# Mutations in a minibinder against a Flavobacteriaceae four helix bundle protein

Target, a four helix bundle protein from Flavobacteriaceae: MTSAELEYRLIDFAVGCIKLTKTVVKSFAAEHMSGQLIRSSTSSALNYSESIGASSYRDYINKMQICLKELRESKTNLIIQSKSDFYEDNKATEYLIEEANELVKIFSKSIATSKQNNKKI

Starting binder: QAAISPSSSVARLRSLVEALAEAIERHSGLSPEDKREFRRLIRYLTRRVELIEYNSDYSDKDKREARKMYKFLDEIDKLLQ

Here is the predicted structure of the unmutated complex.
Amino acid sequence: MTSAELEYRLIDFAVGCIKLTKTVVKSFAAEHMSGQLIRSSTSSALNYSESIGASSYRDYINKMQICLKELRESKTNLIIQSKSDFYEDNKATEYLIEEANELVKIFSKSIATSKQNNKKI
Amino acid sequence: QAAISPSSSVARLRSLVEALAEAIERHSGLSPEDKREFRRLIRYLTRRVELIEYNSDYSDKDKREARKMYKFLDEIDKLLQ
């Protein structure tokens, strides 16, 4: 998977999260969790895009680690929403949880691989 | 090996721009921190959209879509001020 493909996959994830929040129940908890989800999901895409243009290995790893952190926050938020009956139908939420989990695995592996390659230099 | 097609990339950018605009309009009382983060994302999207105009891989239709997104991003930015 190319860096461009992964960047657009993160964009698709953020769009899915934002669209999900349009159907959330009206409550203080739902509004709060939805705002946090929009922030974390969009921030993951932005930090990955910044990592592509990173000025150094350390800048690259830092941006990648922030991206991973935001994806984990998004995953946890979606799981909490799923268990809290925020939606009549959890199908979209469950799809996004599965995608968030896959993205977390991709970034965890990419960071580990980058650290291994940096040791060779 | 499969690259993102120009038309697919434009459609995905448009989806994010539209979703973001709807979220901003729907949410009253955004914090100063939230506004700063959304404006950072808007600047990112604006730069991606601007580059489409000068890239020969994009069709005239895609470039028209990009110009529409550019204007819309400017409008969204004003909502955050």
């Amino acid at each position: 998977m190319t860096s461009a493909e992964l960047e657009y996959r993160l964009i698709d994830f953020a769009v899915g999260c934002i669209k999900l929040t349009k159907t959330v129940v009206k409550s203080f908890a739902a509004e709060h969790m939805s705002g946090q989800l929009i922030r974390s999901s969009t921030s993951s895409a932005l930090n990955y895009s910044e990592s592509i243009g990173a000025s150094s290995y350390r800048d690259y790893i830092n941006k990648m680690q922030i991206c991973l952190k935001e994806l984990r926050e998004s995953k946890t938020n979606l799981i909490i929403q799923s268990k809290s009956d925020f939606y009549e139908d959890n199908k979209a939420t469950e799809y996004l949880i599965e995608e968030a989990n896959e993205l977390v695995k991709i970034f965890s592996k990419s960071i580990a691989t980058s650290k291994q390659n940096n040791k060779k230099i | 090996q499969a690259a993102i097609s120009p038309s697919s990339s434009v459609a995905r950018l448009r989806s994010l721009v539209e979703a973001l605009a709807e979220a901003i309009e729907r949410h009253s009382g955004l914090s100063p921190e939230d506004k700063r983060e959304f404006r950072r994302l808007i600047r990112y999207l604006t730069r991606r959209v601007e580059l489409i105009e000068y890239n020969s891989d994009y069709s005239d239709k895609d470039k028209r879509e990009a110009r529409k997104m550019y204007k819309f991003l400017d409008e969204i930015d004003k909502l955050l001020q």

All structures and binding changes were computed from modelled interfaces, not measured.

## A19V and R26S

A19V with R26S was predicted to cause a large loss of affinity relative to the starting design, the initial baseline. In binder helix 1, A19 had rested against target I18, while R26 had hydrogen-bonded to target T21 and leaned on K22. The mutant could not be placed reliably. Valine may have crowded a close fit, or serine may have lacked arginine's reach.

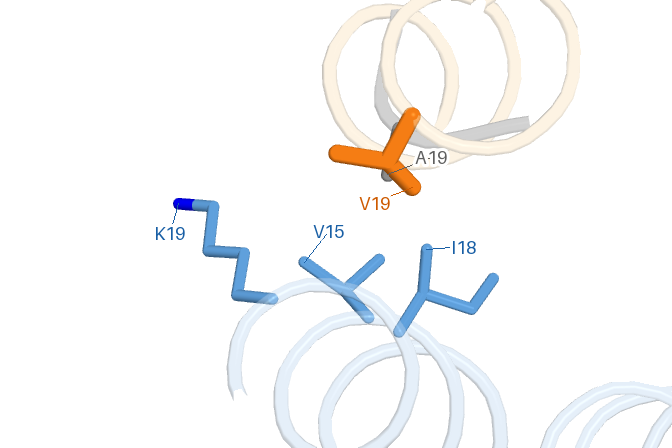
A19V beside target V15, I18 and K19, with the old side chain gray, the new one orange and target residues blue. Only one of the repeated predictions is pictured each time, with dashes for its possible hydrogen bonds; the discussion ignores those that don't recur across predictions.

## L20E and R26E

Per the model, L20E with R26E lowered affinity sharply, leaving no dependable bound structure. Binder L20, in helix 1, had grazed target I18, so glutamate may have brought charge to a nonpolar spot. Glutamate at 26 also lacked the donor groups that arginine could offer target T21.

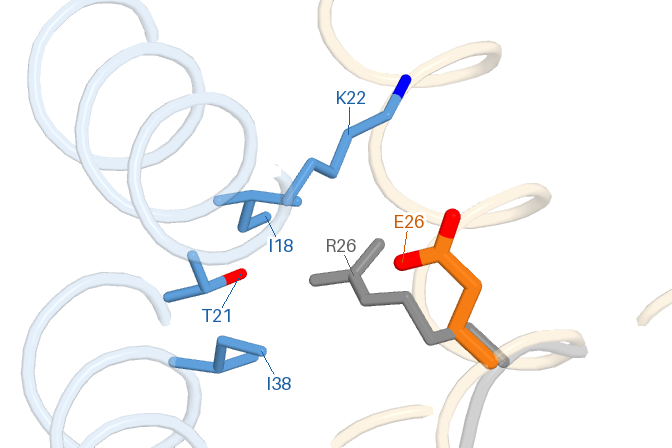
R26E with target I18, T21, K22 and I38.

## L16I and F38A

The L16I/F38A mutant was expected to bind far more loosely than the baseline. Binder L16 in helix 1 had lain against target I11 and V15, and F38 in helix 2 against target I38. With the binding mode now uncertain, either the reshaped side chain at 16 or the missing ring at 38 could have spoiled the hydrophobic fit.

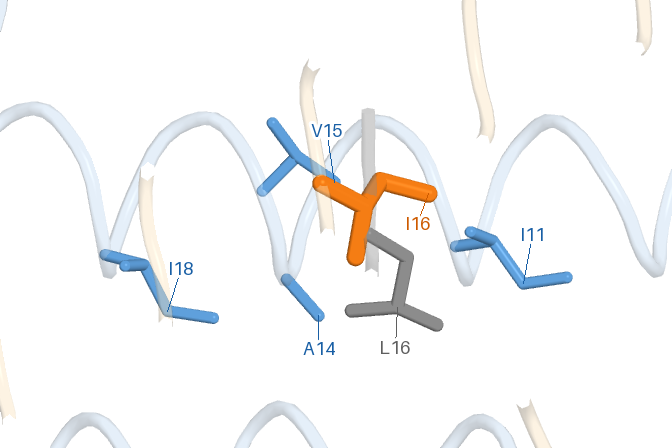
L16I with target I11, A14, V15 and I18.

## A2D and G29S

A2D with G29S made the modelled binder stickier, and this mutant became the baseline. Both positions lay in binder loops. A2 had brushed target E5, but D2 made no consistent contact, and neither did glycine or serine at 29. Elsewhere, binder A3, Y44 and R48 gained packing against target E5, I11 and Y8, respectively. The benefit may therefore have been indirect.

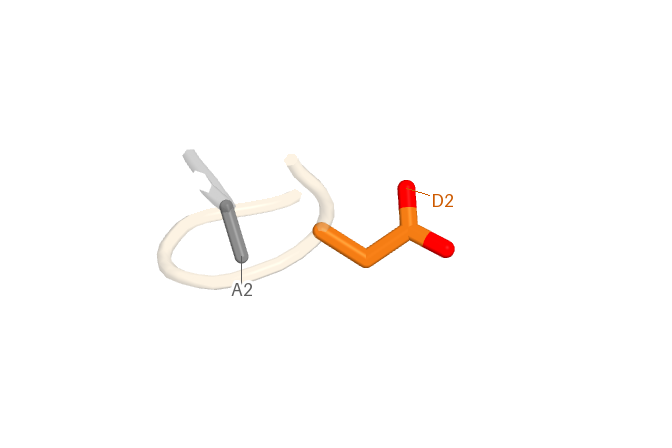
A2D, with the old binder laid onto the new pose and no target residue close enough to draw.

## E22R and R48A

For E22R with R48A, the prediction was a steep drop in affinity. Binder E22 in helix 1 had formed a salt bridge with target K22. R48 in helix 2 had formed one with target E7, besides hydrogen-bonding to and lying against Y8. No trustworthy complex emerged, plausibly because one charge pair became repulsive and the other was removed.

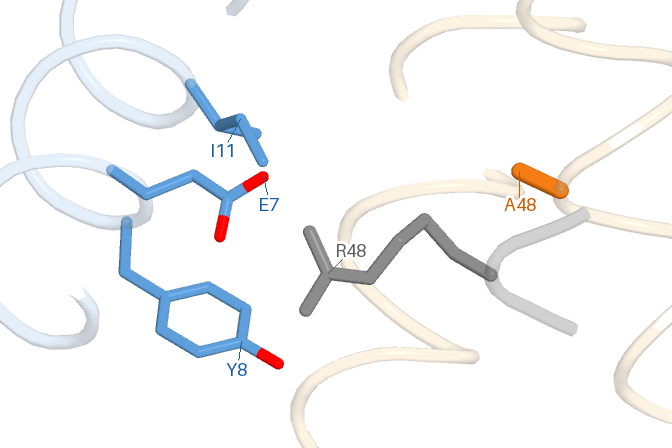
R48A with target E7, Y8 and I11.

## L41V

According to the model, L41V raised affinity greatly, and it joined the baseline. In binder helix 2, leucine had touched target T42 and L46, whereas valine touched only T42. Binder L20 now settled against target I18, and Y44 traded target I11 for A45. The salt bridge from binder R40 to target E50 and the hydrogen bond from R48 to target Y8 disappeared. The shorter side chain may have let the helices seat better, outweighing those polar losses.

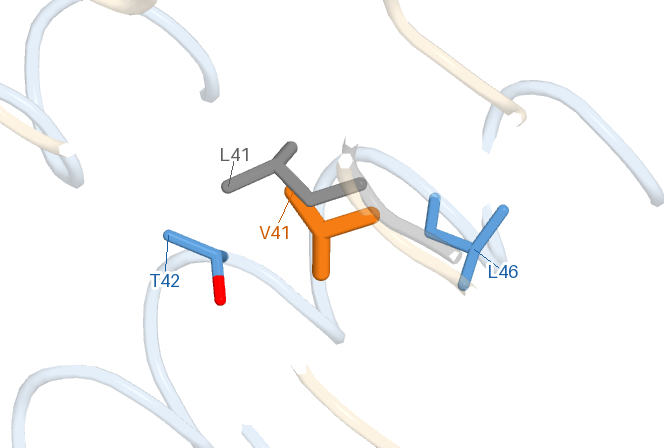
L41V with target T42 and L46.

## Q1M and L13I

Predicted binding of the Q1M/L13I mutant was weaker than that of the baseline. Binder position 1 had no lasting target contact in either form. In helix 1, isoleucine at 13 met target Y8 as leucine had, and binder R48 regained its hydrogen bond to that tyrosine. These contacts did not explain the decline.

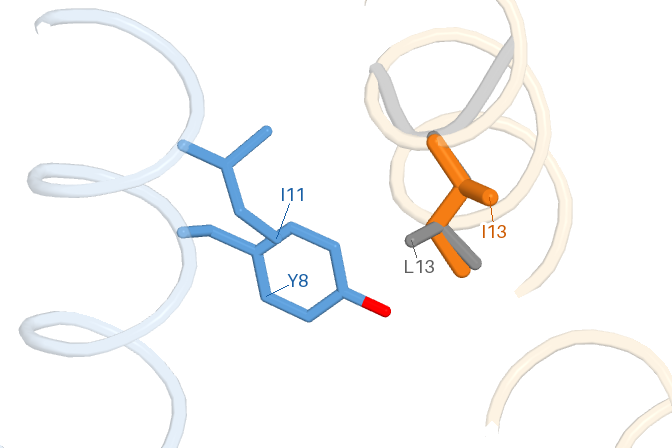
L13I with target Y8 and I11.

## F38T

F38T left the binder less sticky in the prediction. The phenylalanine had covered target I38, but the smaller, more polar threonine made no persistent contact. Binder L20 also lost its hold on target I18. This isolated mutation suggested that the ring both supplied hydrophobic surface and supported neighboring packing.

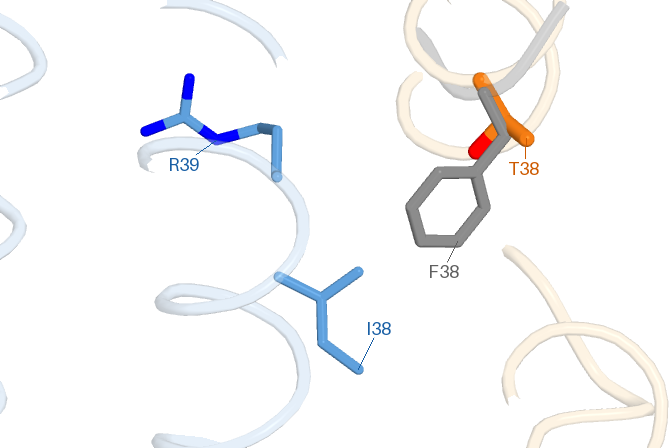
F38T with target I38 and R39.

## L20R and R48W

The computed result for L20R with R48W was a large loss of affinity, with no reliable placement on the target. Binder L20 had contacted target I18, and R48 had paired with target E7. The mutations put a charge at the nonpolar site and an uncharged ring at the charged one, and either mismatch could have been responsible.

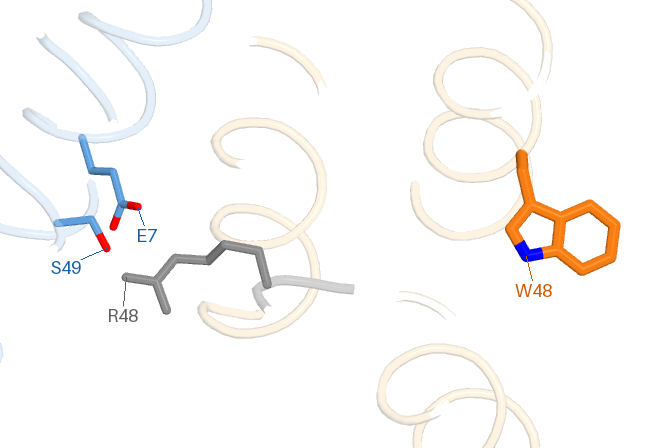
R48W with target E7 and S49, the mutant laid onto the baseline's pose.

## L16V and R48Y

In the model, L16V with R48Y severely reduced affinity and left the binding mode unresolved. Valine may have been too short or poorly shaped to replace binder L16 against target I11 and V15. Tyrosine at 48 could still donate a hydrogen bond, but could not reproduce the salt bridge to target E7.

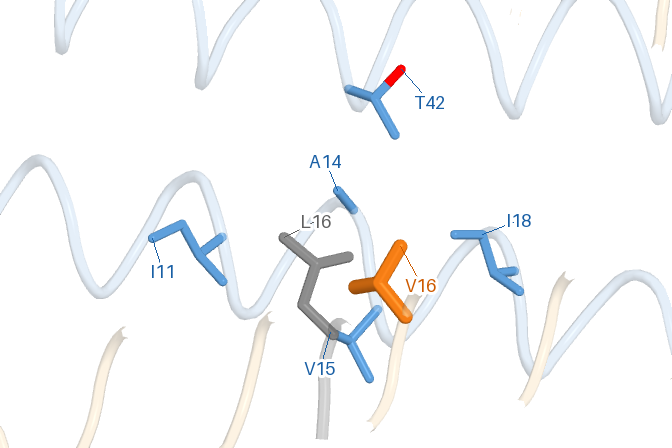
L16V with target I11, A14, V15, I18 and T42.

## L20V and R47K

The L20V/R47K mutant was predicted to bind much less tightly than the baseline. Binder V20 only skimmed target I18, where leucine had fitted snugly. Neither residue at 47, in helix 2, engaged the target steadily. Binder Y44 lost target A45, while R40 recovered its salt bridge to target E50. Reduced reach at 20 was a plausible cause, although R47K could not be excluded.

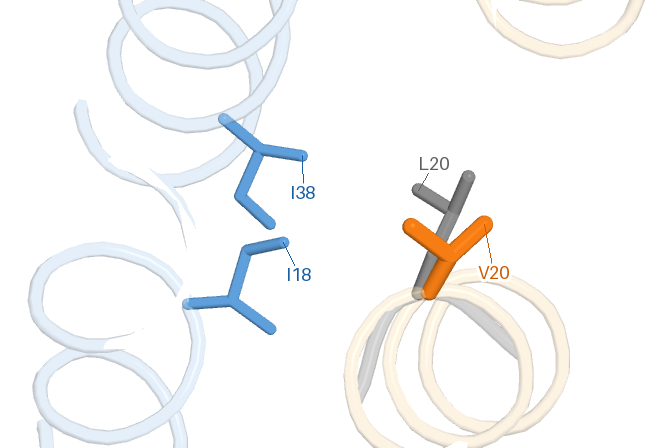
L20V with target I18 and I38.

## L16A and E37N

L16A with E37N reduced the binder's computed grip. Alanine at 16 kept only marginal contact with target I11 and V15, while N37 in binder helix 2 lay against target R39 as glutamate had. Binder S15 exchanged packing on target V15 for a hydrogen bond to K19, Y44 shifted from target A45 to I11, and L20 lost target I18. Thinner hydrophobic packing may have mattered, as may the charge removed beside target R39.

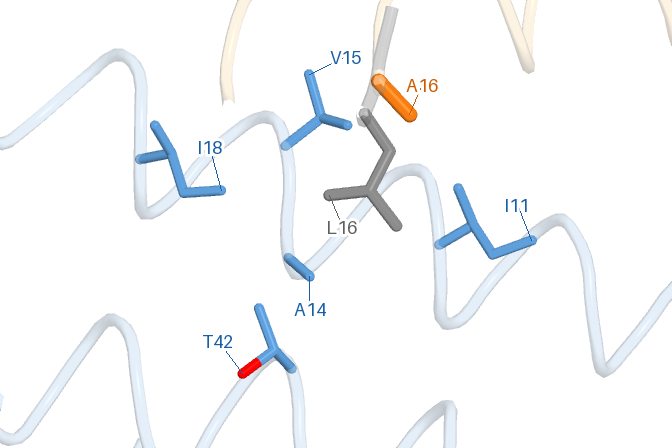
L16A with target I11, A14, V15, I18 and T42.

## R12L and V41M

The forecast for R12L with V41M was a major fall in affinity, without a credible bound arrangement. Binder R12 in helix 1 had lain along target Y8 and formed a salt bridge with D12, which leucine could not do. Methionine also restored a longer side chain at 41, facing target T42, where valine had outperformed leucine.

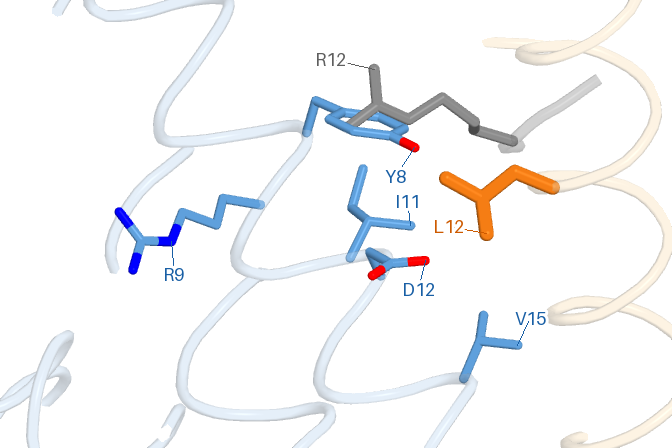
R12L with target Y8, R9, I11, D12 and V15.

## I4K and R12W

Per the model, I4K with R12W weakened binding greatly, and the complex became uncertain. Binder I4, in the N-terminal loop, had nestled against target E5 and Y8. Lysine might have paired with that glutamate, but gave up isoleucine's compact nonpolar shape. Tryptophan at 12 added bulk beside target Y8 and removed the charge that had complemented target D12.

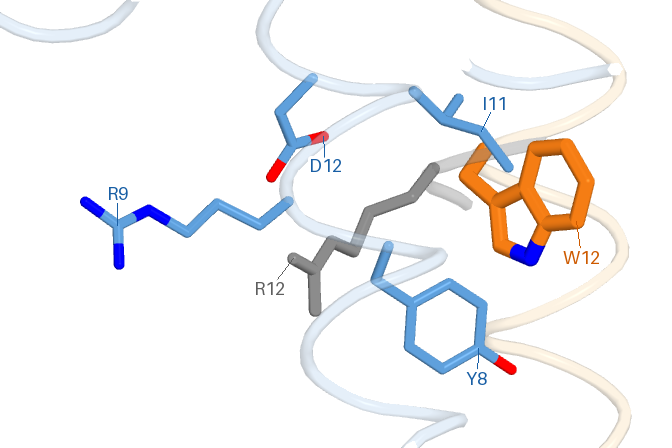
R12W with target Y8, R9, I11 and D12.

## S9K and R48K

The S9K/R48K mutant was expected to bind more tightly than the baseline, and replaced it. In binder helix 1, K9 contacted target Y8 as serine had, and K48 preserved the salt bridge to target E7. The unchanged partners did not account for the gain or assign it to either mutation. Lysine at 9 may have offered the ring more surface or suited the acidic residues nearby.

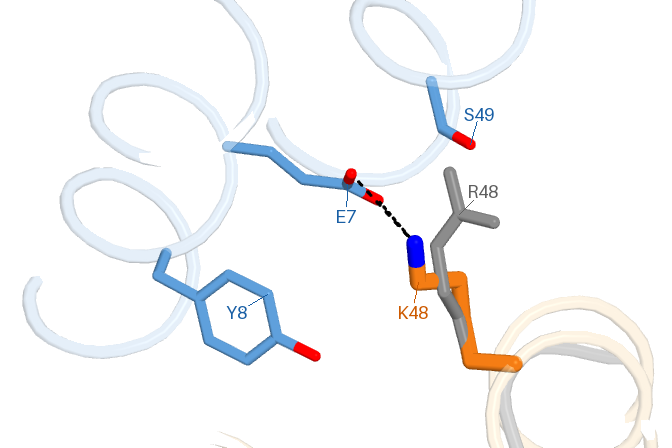
R48K with target E7, Y8 and S49.

## E22D and R26K

E22D with R26K left the modelled binder about as sticky as before, and the baseline was retained. Binder D22 kept the salt bridge to target K22 and also nestled against it, while K26 lost arginine's contacts with target T21 and K22. Binder F38 gained contact with target R39, and R40 paired with target E50. Gains and losses may have cancelled, but the hydrogen bond to target T21 appeared dispensable here.

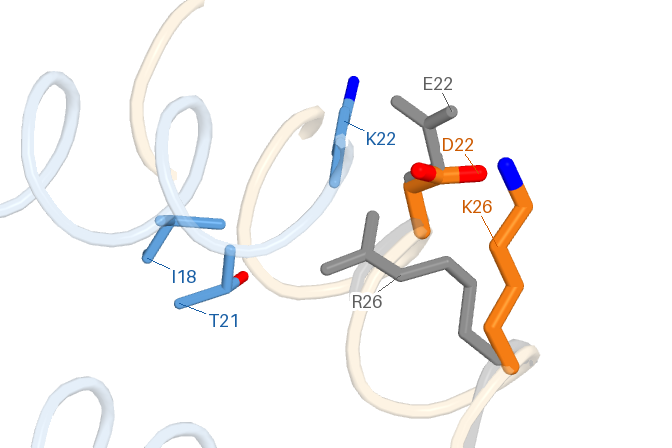
R26K and E22D with target I18, T21 and K22.

## K9M and F38Y

The prediction for K9M with F38Y was a large decline in affinity. Binder M9 still met target Y8, and Y38 still met target I38. Binder R12 added packing against target D12, but L13 lost target Y8, L20 lost target I18, and A3 lost a backbone hydrogen bond to target E5. The missing charge at 9 or the added hydroxyl at 38 may have shifted the binder.

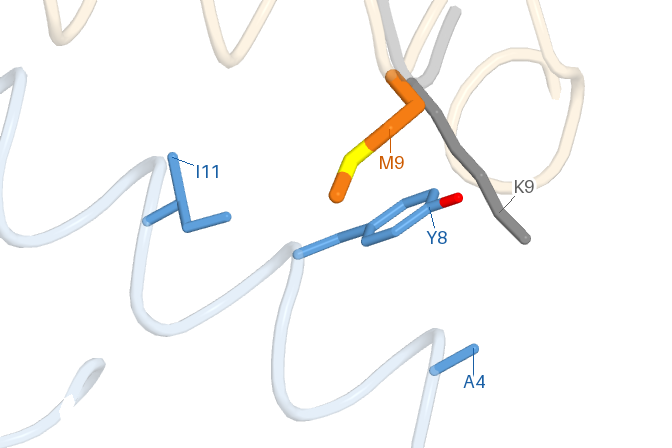
K9M with target A4, Y8 and I11.

## K9Y and L20P

According to the model, K9Y with L20P cut affinity drastically, and no convincing complex was obtained. Binder K9 had rested on target Y8, and L20 on target I18. Proline lacks a backbone NH and may have distorted helix 1, although the bulky, uncharged tyrosine could also have contributed.

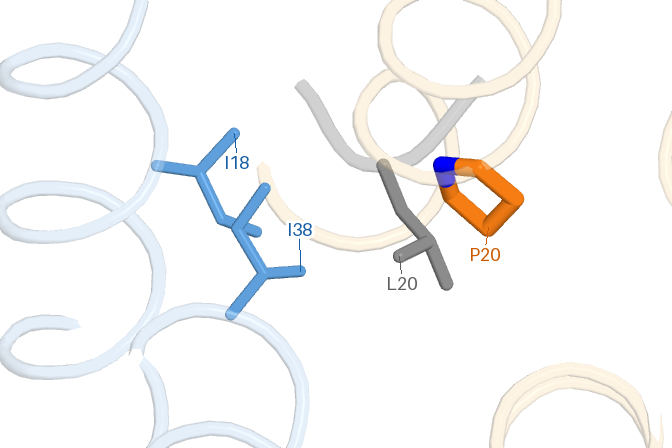
L20P with target I18 and I38, the mutant laid onto the baseline's pose.

## What the predictions favored

The best design carried A2D, G29S, L41V, S9K and R48K. It was predicted to bind far better than the starting design, through a confidently modelled interface.

Final binder: QDAISPSSKVARLRSLVEALAEAIERHSSLSPEDKREFRRVIRYLTRKVELIEYNSDYSDKDKREARKMYKFLDEIDKLLQ

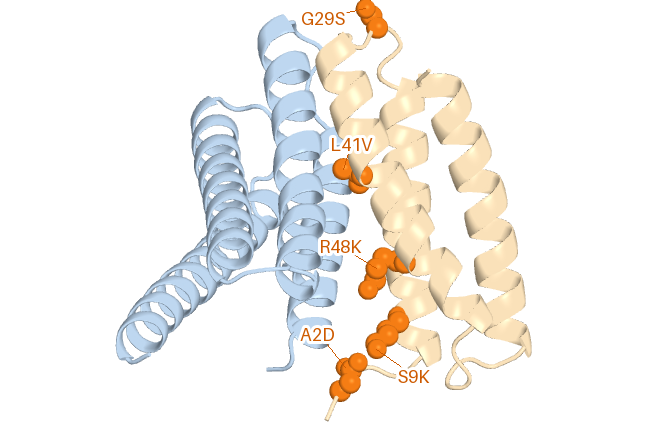
The final complex, with the target pale blue, the binder pale orange and side chains that differ from the start as orange spheres.

The predictions favored a closely fitted hydrophobic center: binder L16 against target I11 and V15, A19 and L20 against target I18, F38 against target I38, and V41 against target T42. Single mutations supported valine over leucine at 41 and phenylalanine over threonine at 38. Other preferences were less certain because they came from paired mutations.

Around that center, the predictions favored complementary charges: arginine at binder 12 for target D12, lysine or arginine at 48 for target E7, and an acidic residue at 22 for target K22. Binder I4, K9, R12 and L13 gathered around target Y8. Binder Y44, never mutated, hydrogen-bonded to target E7 and lay against A45, L46 and S49.

Changes to avoid, on this evidence, included replacing the leucines at binder 16 and 20 with shorter or beta-branched residues, placing a charge or proline at 20, lengthening the side chain at 41, and removing or reversing the paired charges. Fit appeared to matter more than additional polar contacts, since the salt bridge to target E50 was lost in a large predicted gain and recovered in mutants that did no better.